The surface that this nanobody covers on its target, a DUF7768 domain-containing protein from Actinobacteria bacterium ADurb.Bin444, is built mostly from helices and loops. A helical stretch presents charged side chains among nonpolar ones, and a nearby loop offers the rings of a tryptophan, a proline and a histidine.

Target sequence: MKLIYTAGPYRAATPYDVRRNIERARDVAAALWRMGWAVVCPHANSAHLDGVVPEERFLEGDLEMLRRCDALVLIPGWHVSEGSRAEKAEAERHGIPVYVWPHDGAVLAGEVGATP

Starting nanobody: QVQLQESGGGLVQAGGSLRLSCAASGRTSSIFLMGWFRQAPGKEREFVATIFLESGNAYYTDSVKGRFTISRDNAKNTVYLQMNSLKPDDTAVYYCAALAPVGDDDYDGRAEFYWGQGTQVTVSS

Predicted starting complex, target first:
Amino acid sequence: MKLIYTAGPYRAATPYDVRRNIERARDVAAALWRMGWAVVCPHANSAHLDGVVPEERFLEGDLEMLRRCDALVLIPGWHVSEGSRAEKAEAERHGIPVYVWPHDGAVLAGEVGATP
Amino acid sequence: QVQLQESGGGLVQAGGSLRLSCAASGRTSSIFLMGWFRQAPGKEREFVATIFLESGNAYYTDSVKGRFTISRDNAKNTVYLQMNSLKPDDTAVYYCAALAPVGDDDYDGRAEFYWGQGTQVTVSS
């Protein structure tokens, strides 16, 4: 089973917009699960844990999870998100293939079904 | 399985509008994503717009934001692409796409993309 990391905007000016960012990431995660990927979605993983540790610890943990994934997928809005740009750079540094949702959706479906 | 039929393409002058339709038939209750891709001659197929059918969340490629709107009519199993302020660079074959399970088993089918045959959109300057 291949493991994919979803990267996209999380922080926003309002709690409403943060919730919208989380919903968008969850939509993509659901599609990837239905394609047969195992999905690491940090938006879903840490949404209720703010304040348990300093933010830097969550960021470090997210990068550790990314490094163990077989792919990264970028969600719309990623290029204006500092976190998503850092995750893209980390994936590239580690030779982890980077895809763009939804442009690469059919490619991602084929990667699970057709390849080793 | 799922079959997709596009309609609404044609020739239009720059600045004009067109509305594309994509009707889904077959096992449509299991479709959870529909959208539009396009391919101009000599270019790769590119994403235009998608919509998640349950949440209603839509996504657009940057070059069409503010000009194109994707919408759905779940009762008719149809998605629409309203294309306004058309430019010659929008000239392409537009393909409907759907993400749905392969086969008849909701519990065992992995999802794959299904594609229509395409409809030509030509924007004259």

At the start, the binder's CDR2 loop lies against target R24, D27 and V28, while CDR1 and CDR3 gather around A31, R34 and M35. CDR3 also reaches target G105 and A106, and the framework helps cover the target loop from W101 to H103. All structures and outcomes here are computed predictions, unconfirmed by experiment. Each mutant is made from, and compared with, the baseline, meaning the best design so far.

## Mutant 1: L33V+F52W

Binder L33 and F52 both rest on target W101, and F52 also meets target D27 and V28. I'd call L33V+F52W a predicted loser for binding, and it is dropped. V33 makes no steady contact, and W52 keeps only D27. Loss of their packing on W101 is a plausible cause, though the two mutations cannot be separated.

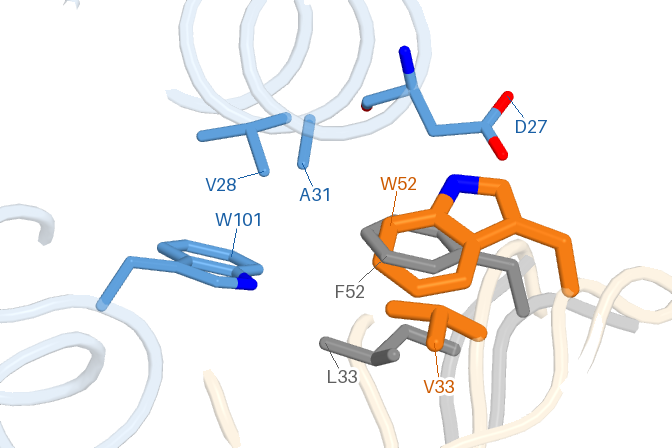
F52W and L33V beside target D27, V28, A31 and W101, with old side chains gray, new ones orange and target residues blue. Throughout, dashed lines are the polar contacts of just the one model drawn; the text goes by what most predictions agree on, which may be fewer bonds.

## Mutant 2: S55N+Y59R

In CDR2, S55 hydrogen-bonds to target D27, and Y59 lies against target R24 and P76. In this model, S55N+Y59R appears to leave the binder far worse at binding, so the baseline stands. No reliable pose emerges. An arginine facing target R24 could be repelled, but that is conjecture.

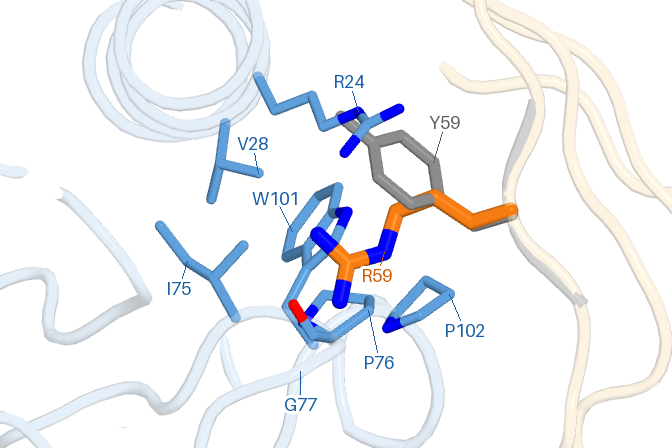
Y59R laid onto the earlier design's pose, near target R24, V28, P76 and W101.

## Mutant 3: L33M+A111G

Binder L33 touches target W101, while A111 in CDR3 packs against target R34 and hydrogen-bonds to it, backbone to backbone. It seems that L33M+A111G, placed in the baseline, is inconsequential for predicted binding, and it is not kept. M33 still reaches W101. G111 gives up the packing but retains the hydrogen bond, which needs no side chain.

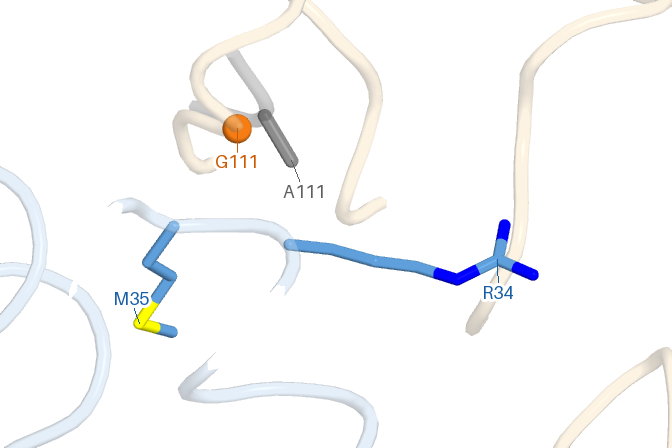
A111G beside target R34 and M35.

## Mutant 4: N57S+D106E

Binder N57 hydrogen-bonds to target R20 and D27, whereas D106 in CDR3 has no steady partner. For N57S+D106E, the predicted call is no difference, leaving the baseline unchanged. S57 retains the bond to D27, and E106 stays out of contact. The bond to R20 therefore looks dispensable.

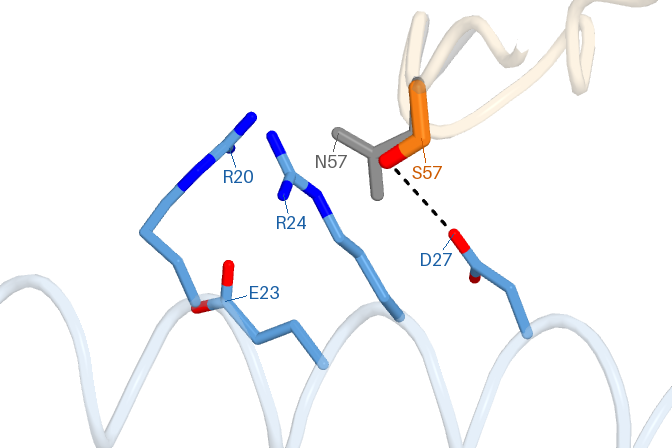
N57S among target R20, E23, R24 and D27.

## Mutant 5: L99V+A111S+F113K

In CDR3, L99 covers target A31 and M35, A111 holds target R34, and F113 sits against target M35, G105 and A106. I'd call L99V+A111S+F113K a heavy loser for predicted binding, and it is discarded. The model cannot place the binder with confidence. Putting lysine on a nonpolar patch is probably costly, although the other mutations may contribute.

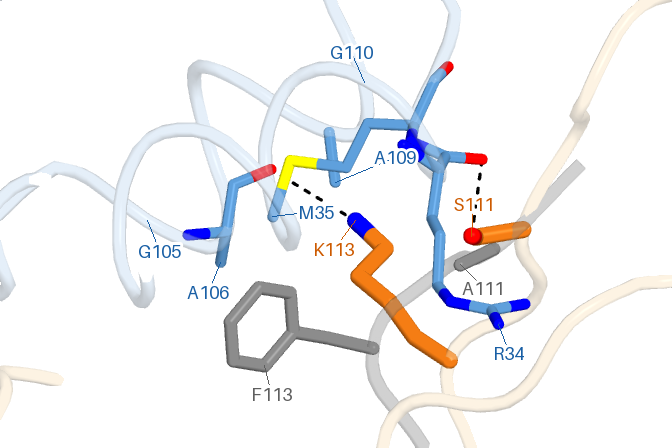
F113K and A111S with target R34, M35, G105 and A106.

## Mutant 6: F113A

This mutation removes the binder ring that covers target M35, G105 and A106. In this model, F113A appears to leave the binder worse at binding, and phenylalanine stays. A113 reaches only A106, and binder A111 loses its hold on target R34, though binder E54 gains a salt bridge there. The ring may both fill its patch and position the neighboring loop.

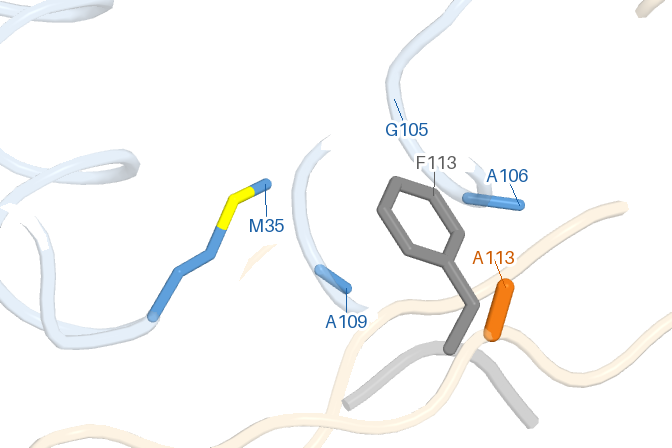
F113A against target M35, G105, A106 and A109.

## Mutant 7: N57D

The amide of binder N57, bonded to target R20 and D27, becomes a carboxylate. N57D seems unfavorable to modelled binding and is set aside. D57 forms a salt bridge with R20 but brings its negative charge close to D27, and binder F52 loses target W101. Since serine is tolerated here, donating a hydrogen bond to D27 probably matters more than pairing with R20.

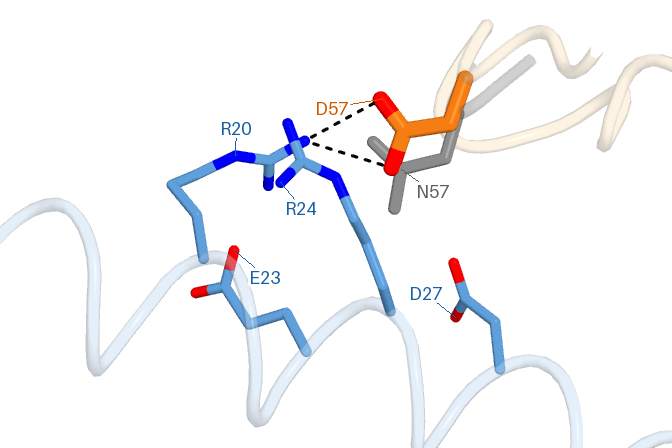
N57D among target R20, E23, R24 and D27.

## Mutant 8: F113L

Binder F113, on target M35, G105 and A106, trades its ring for a branched nonpolar chain. The predicted call on F113L is far worse, and the baseline holds. There is no trustworthy pose to inspect. Hydrophobicity alone appears insufficient here, but the contacts do not explain why leucine fares worse than alanine.

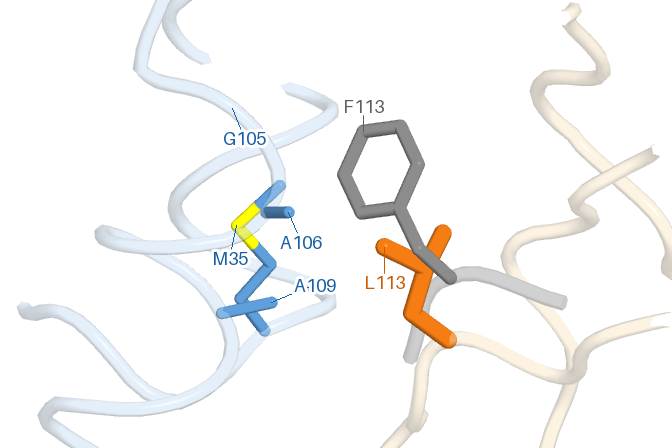
F113L with target M35, G105, A106 and A109.

## Mutant 9: L33A+S55T

Binder L33 leans on target W101, and binder S55 hydrogen-bonds to target D27. I'd call L33A+S55T a loser for computed binding, and neither mutation is retained. A33 falls out of contact, while T55 touches D27 without the hydrogen bond. Either loss could matter; alanine, like valine, seems too short to reach W101.

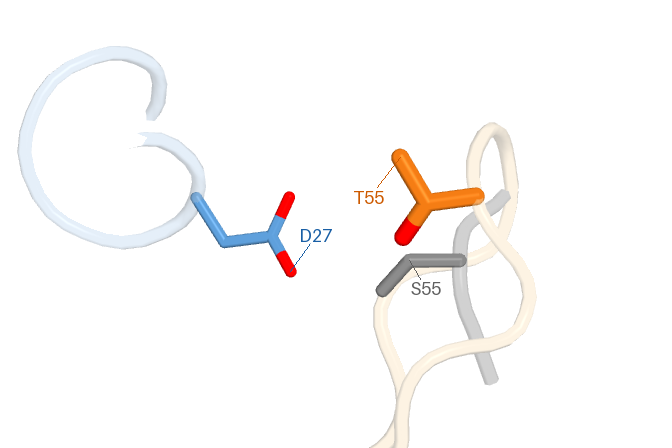
S55T beside target D27.

## Mutant 10: L33M+G109S+E112K

Binder L33 contacts target W101, while G109 and E112 in CDR3 have no steady contacts. In this model, L33M+G109S+E112K appears to leave the binder better at binding, and it becomes the baseline. M33 keeps W101, S109 grazes target R34, and K112 packs against target E111. Replacing an acid with a base near that glutamate is an attractive explanation, but no mutant isolates it.

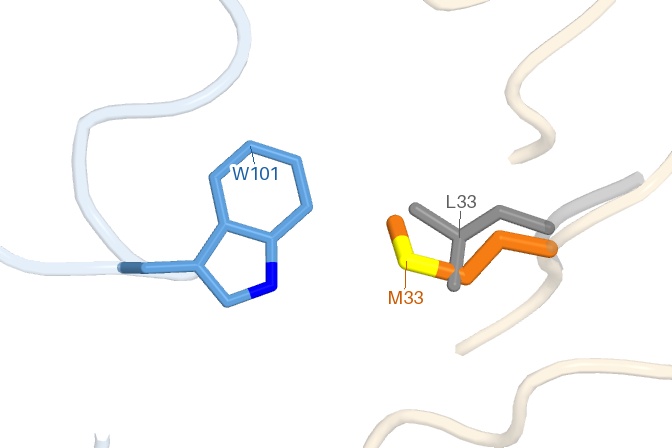
L33M beside target W101.

## Mutant 11: F52Y

Binder F52, now nestled among target D27, V28, A31 and W101, gains a hydroxyl. It seems that F52Y is inconsequential for predicted binding, so phenylalanine remains. Y52 touches D27 and hydrogen-bonds to W101, but no longer packs against V28 or A31. The polar gain may roughly offset the nonpolar loss.

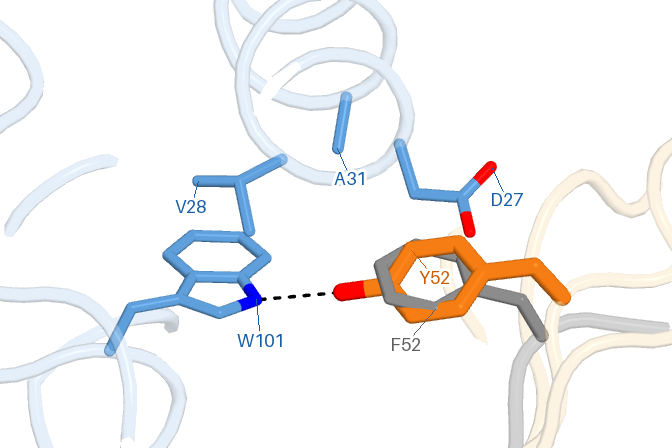
F52Y among target D27, V28, A31 and W101.

## Mutant 12: S30A+F52L+F113G

Binder S30 has no steady contact, F52 occupies the patch around target V28 and W101, and F113 covers target G105 and A106. For S30A+F52L+F113G, the predicted call is far worse, and the mutant is dropped. The binder finds no dependable placement. Removing both rings probably strips away too much packing, in keeping with earlier losses at binder position 113.

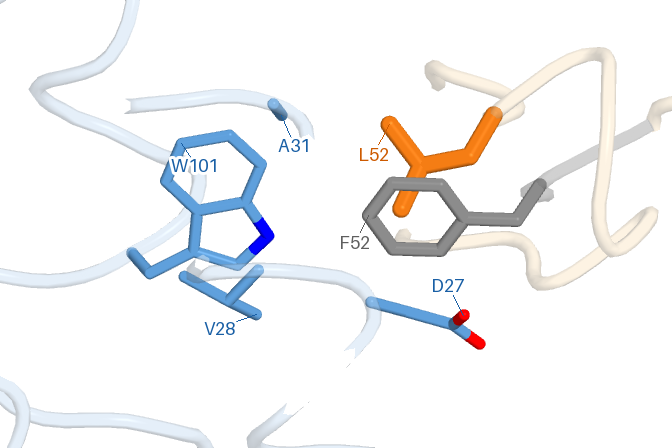
F52L with target D27, V28, A31 and W101.

## Mutant 13: A111G+F113M

Binder A111 bonds to the backbone of target R34, while F113 rests on target G105 and A106. I'd call A111G+F113M a predicted loser, and the baseline stays. M113 keeps only A106, and G111 loses the bond, merely brushing target R34, M35 and A109. Glycine preserves that bond in mutant 3, so suspicion falls on the missing ring, although the baselines differ.

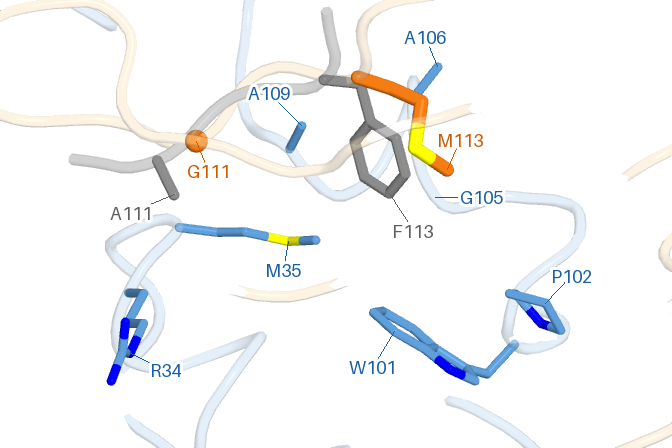
F113M and A111G near target R34, M35, G105, A106 and A109.

## Mutant 14: A111R

Binder A111, small and tucked against target R34, acquires a long, positively charged side chain. In this model, A111R appears to leave the binder far worse at binding, and it is rejected. R111 packs against target R34 and M35, but the backbone hydrogen bond disappears and the two arginines lie close together. Repulsion and bulk probably disrupt a close approach of the backbones.

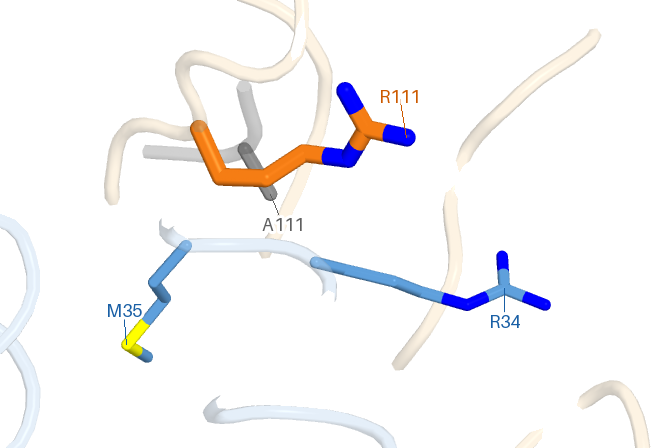
A111R beside target R34 and M35.

## Mutant 15: S30T+S55E+R110N

Binder S30 lacks a steady partner, S55 bonds to target D27, and R110 lies over target M35 and G36. Placed in the baseline, S30T+S55E+R110N seems inconsequential for modelled binding and is not adopted. T30 stays free, E55 puts a like charge near D27, and N110 keeps only M35. New contacts from framework R45 to target H103 and P116 may compensate.

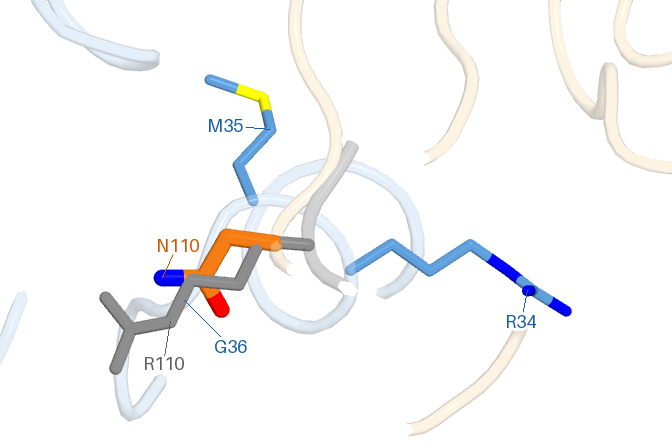
R110N beside target R34, M35 and G36.

## Mutant 16: P101L

Binder P101 sits in CDR3 without steadily touching the target. The predicted call on P101L is better, and it joins the baseline. L101 packs against target R34 and binder A111 gains target M35, although binder L99 loses target A31. Leucine probably exploits the nonpolar stem of the arginine, and removing proline may also let the loop settle differently.

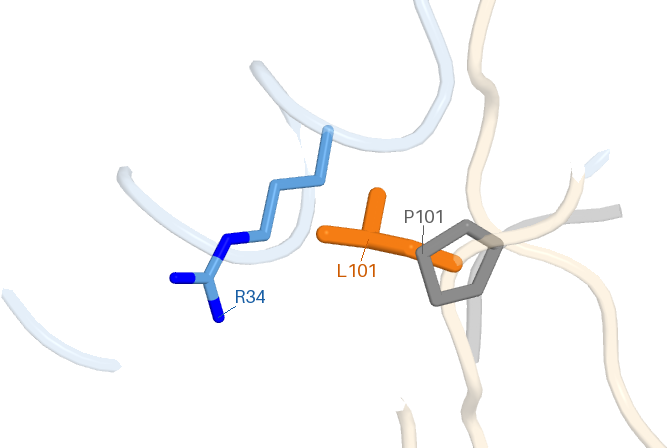
P101L beside target R34.

## Mutant 17: N57S+Y59W+K112V

Binder N57 bonds to target D27, Y59 bonds to the backbone of target R24 and touches P76, and K112 now only skims target E111. I'd call N57S+Y59W+K112V neutral for predicted binding, and it is not carried forward. S57 keeps its bond, W59 spreads over target R24, V28 and P76, and the new valine grazes target A114. Broader packing may make up for the tyrosine's lost hydrogen bond.

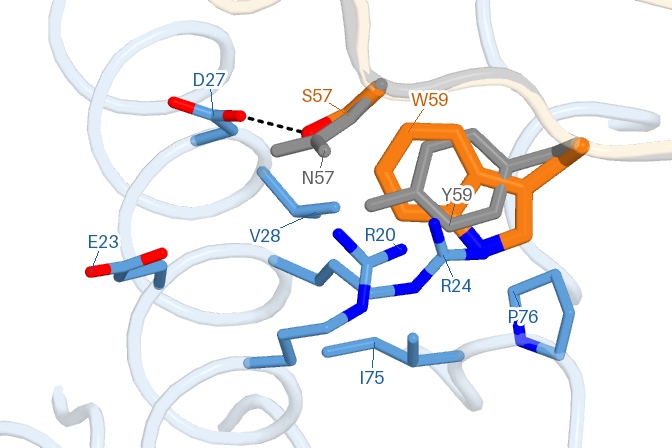
Y59W and N57S near target R24, D27, V28 and P76.

## Mutant 18: F32L+Y107E

In CDR1, F32 lies against target A31 and R34, while Y107 in CDR3 has no steady contact. In this model, F32L+Y107E appears to leave the binder better at binding, and both mutations are kept. L32 retains only R34, and E107 remains out of contact. Elsewhere, binder R45 gains a salt bridge to target E111, and binder K112 settles against target G110 and E111. The benefit may be indirect and cannot be assigned to either mutation.

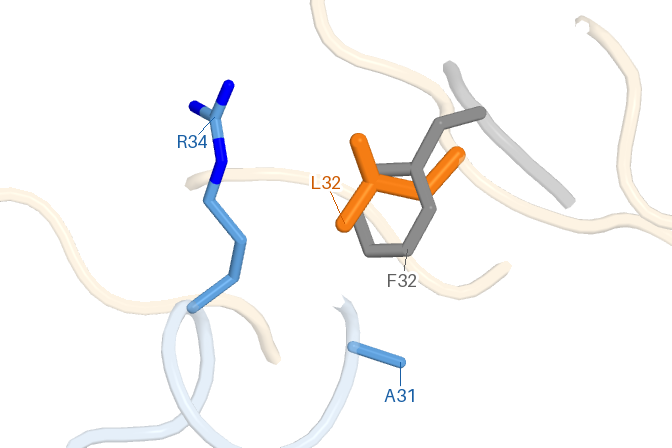
F32L beside target A31 and R34.

## What the target favors

The best design is mutant 18, which carries F32L+L33M+P101L+Y107E+G109S+E112K relative to the start. It is predicted to bind far better than the starting nanobody, and its interface is modelled with confidence.

Final nanobody: QVQLQESGGGLVQAGGSLRLSCAASGRTSSILMMGWFRQAPGKEREFVATIFLESGNAYYTDSVKGRFTISRDNAKNTVYLQMNSLKPDDTAVYYCAALALVGDDDEDSRAKFYWGQGTQVTVSS

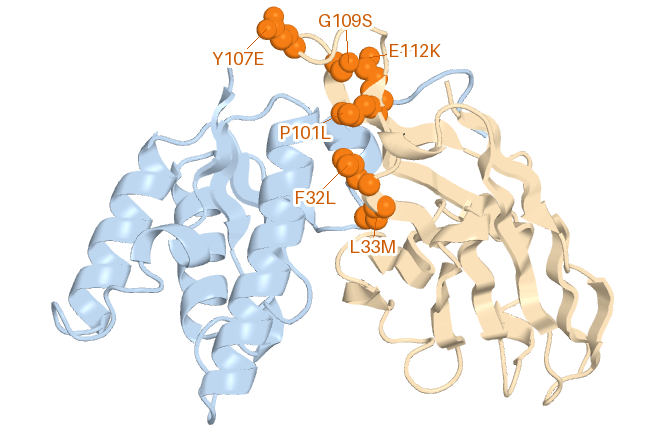
The whole final complex, with the target pale blue, the binder pale orange and side chains that differ from the start as orange spheres.

The predictions favor a CDR3 that fits closely against the target. Binder position 113 prefers phenylalanine, and every mutant replacing it loses ground. In the final complex it covers target G105, A106 and A109 and bonds to the backbone of target G110 and V112. Binder position 111 suits a small residue that preserves the backbone bond to target R34, with leucine at binder position 101 packing on the same arginine. Binder K112 and R45 meet target E111, although the lysine appears replaceable.

Across CDR1 and CDR2, the predictions favor leucine or methionine at binder position 33, long enough to reach target W101, and phenylalanine or tyrosine at 52. Binder position 57 suits a neutral hydrogen-bond donor for target D27, and 59 accommodates tyrosine or tryptophan against target R24 and P76. The changes to avoid are loss of the ring at binder position 113, arginine at 111 and aspartate at 57, along with, less certainly, a short side chain at 33 or arginine at 59.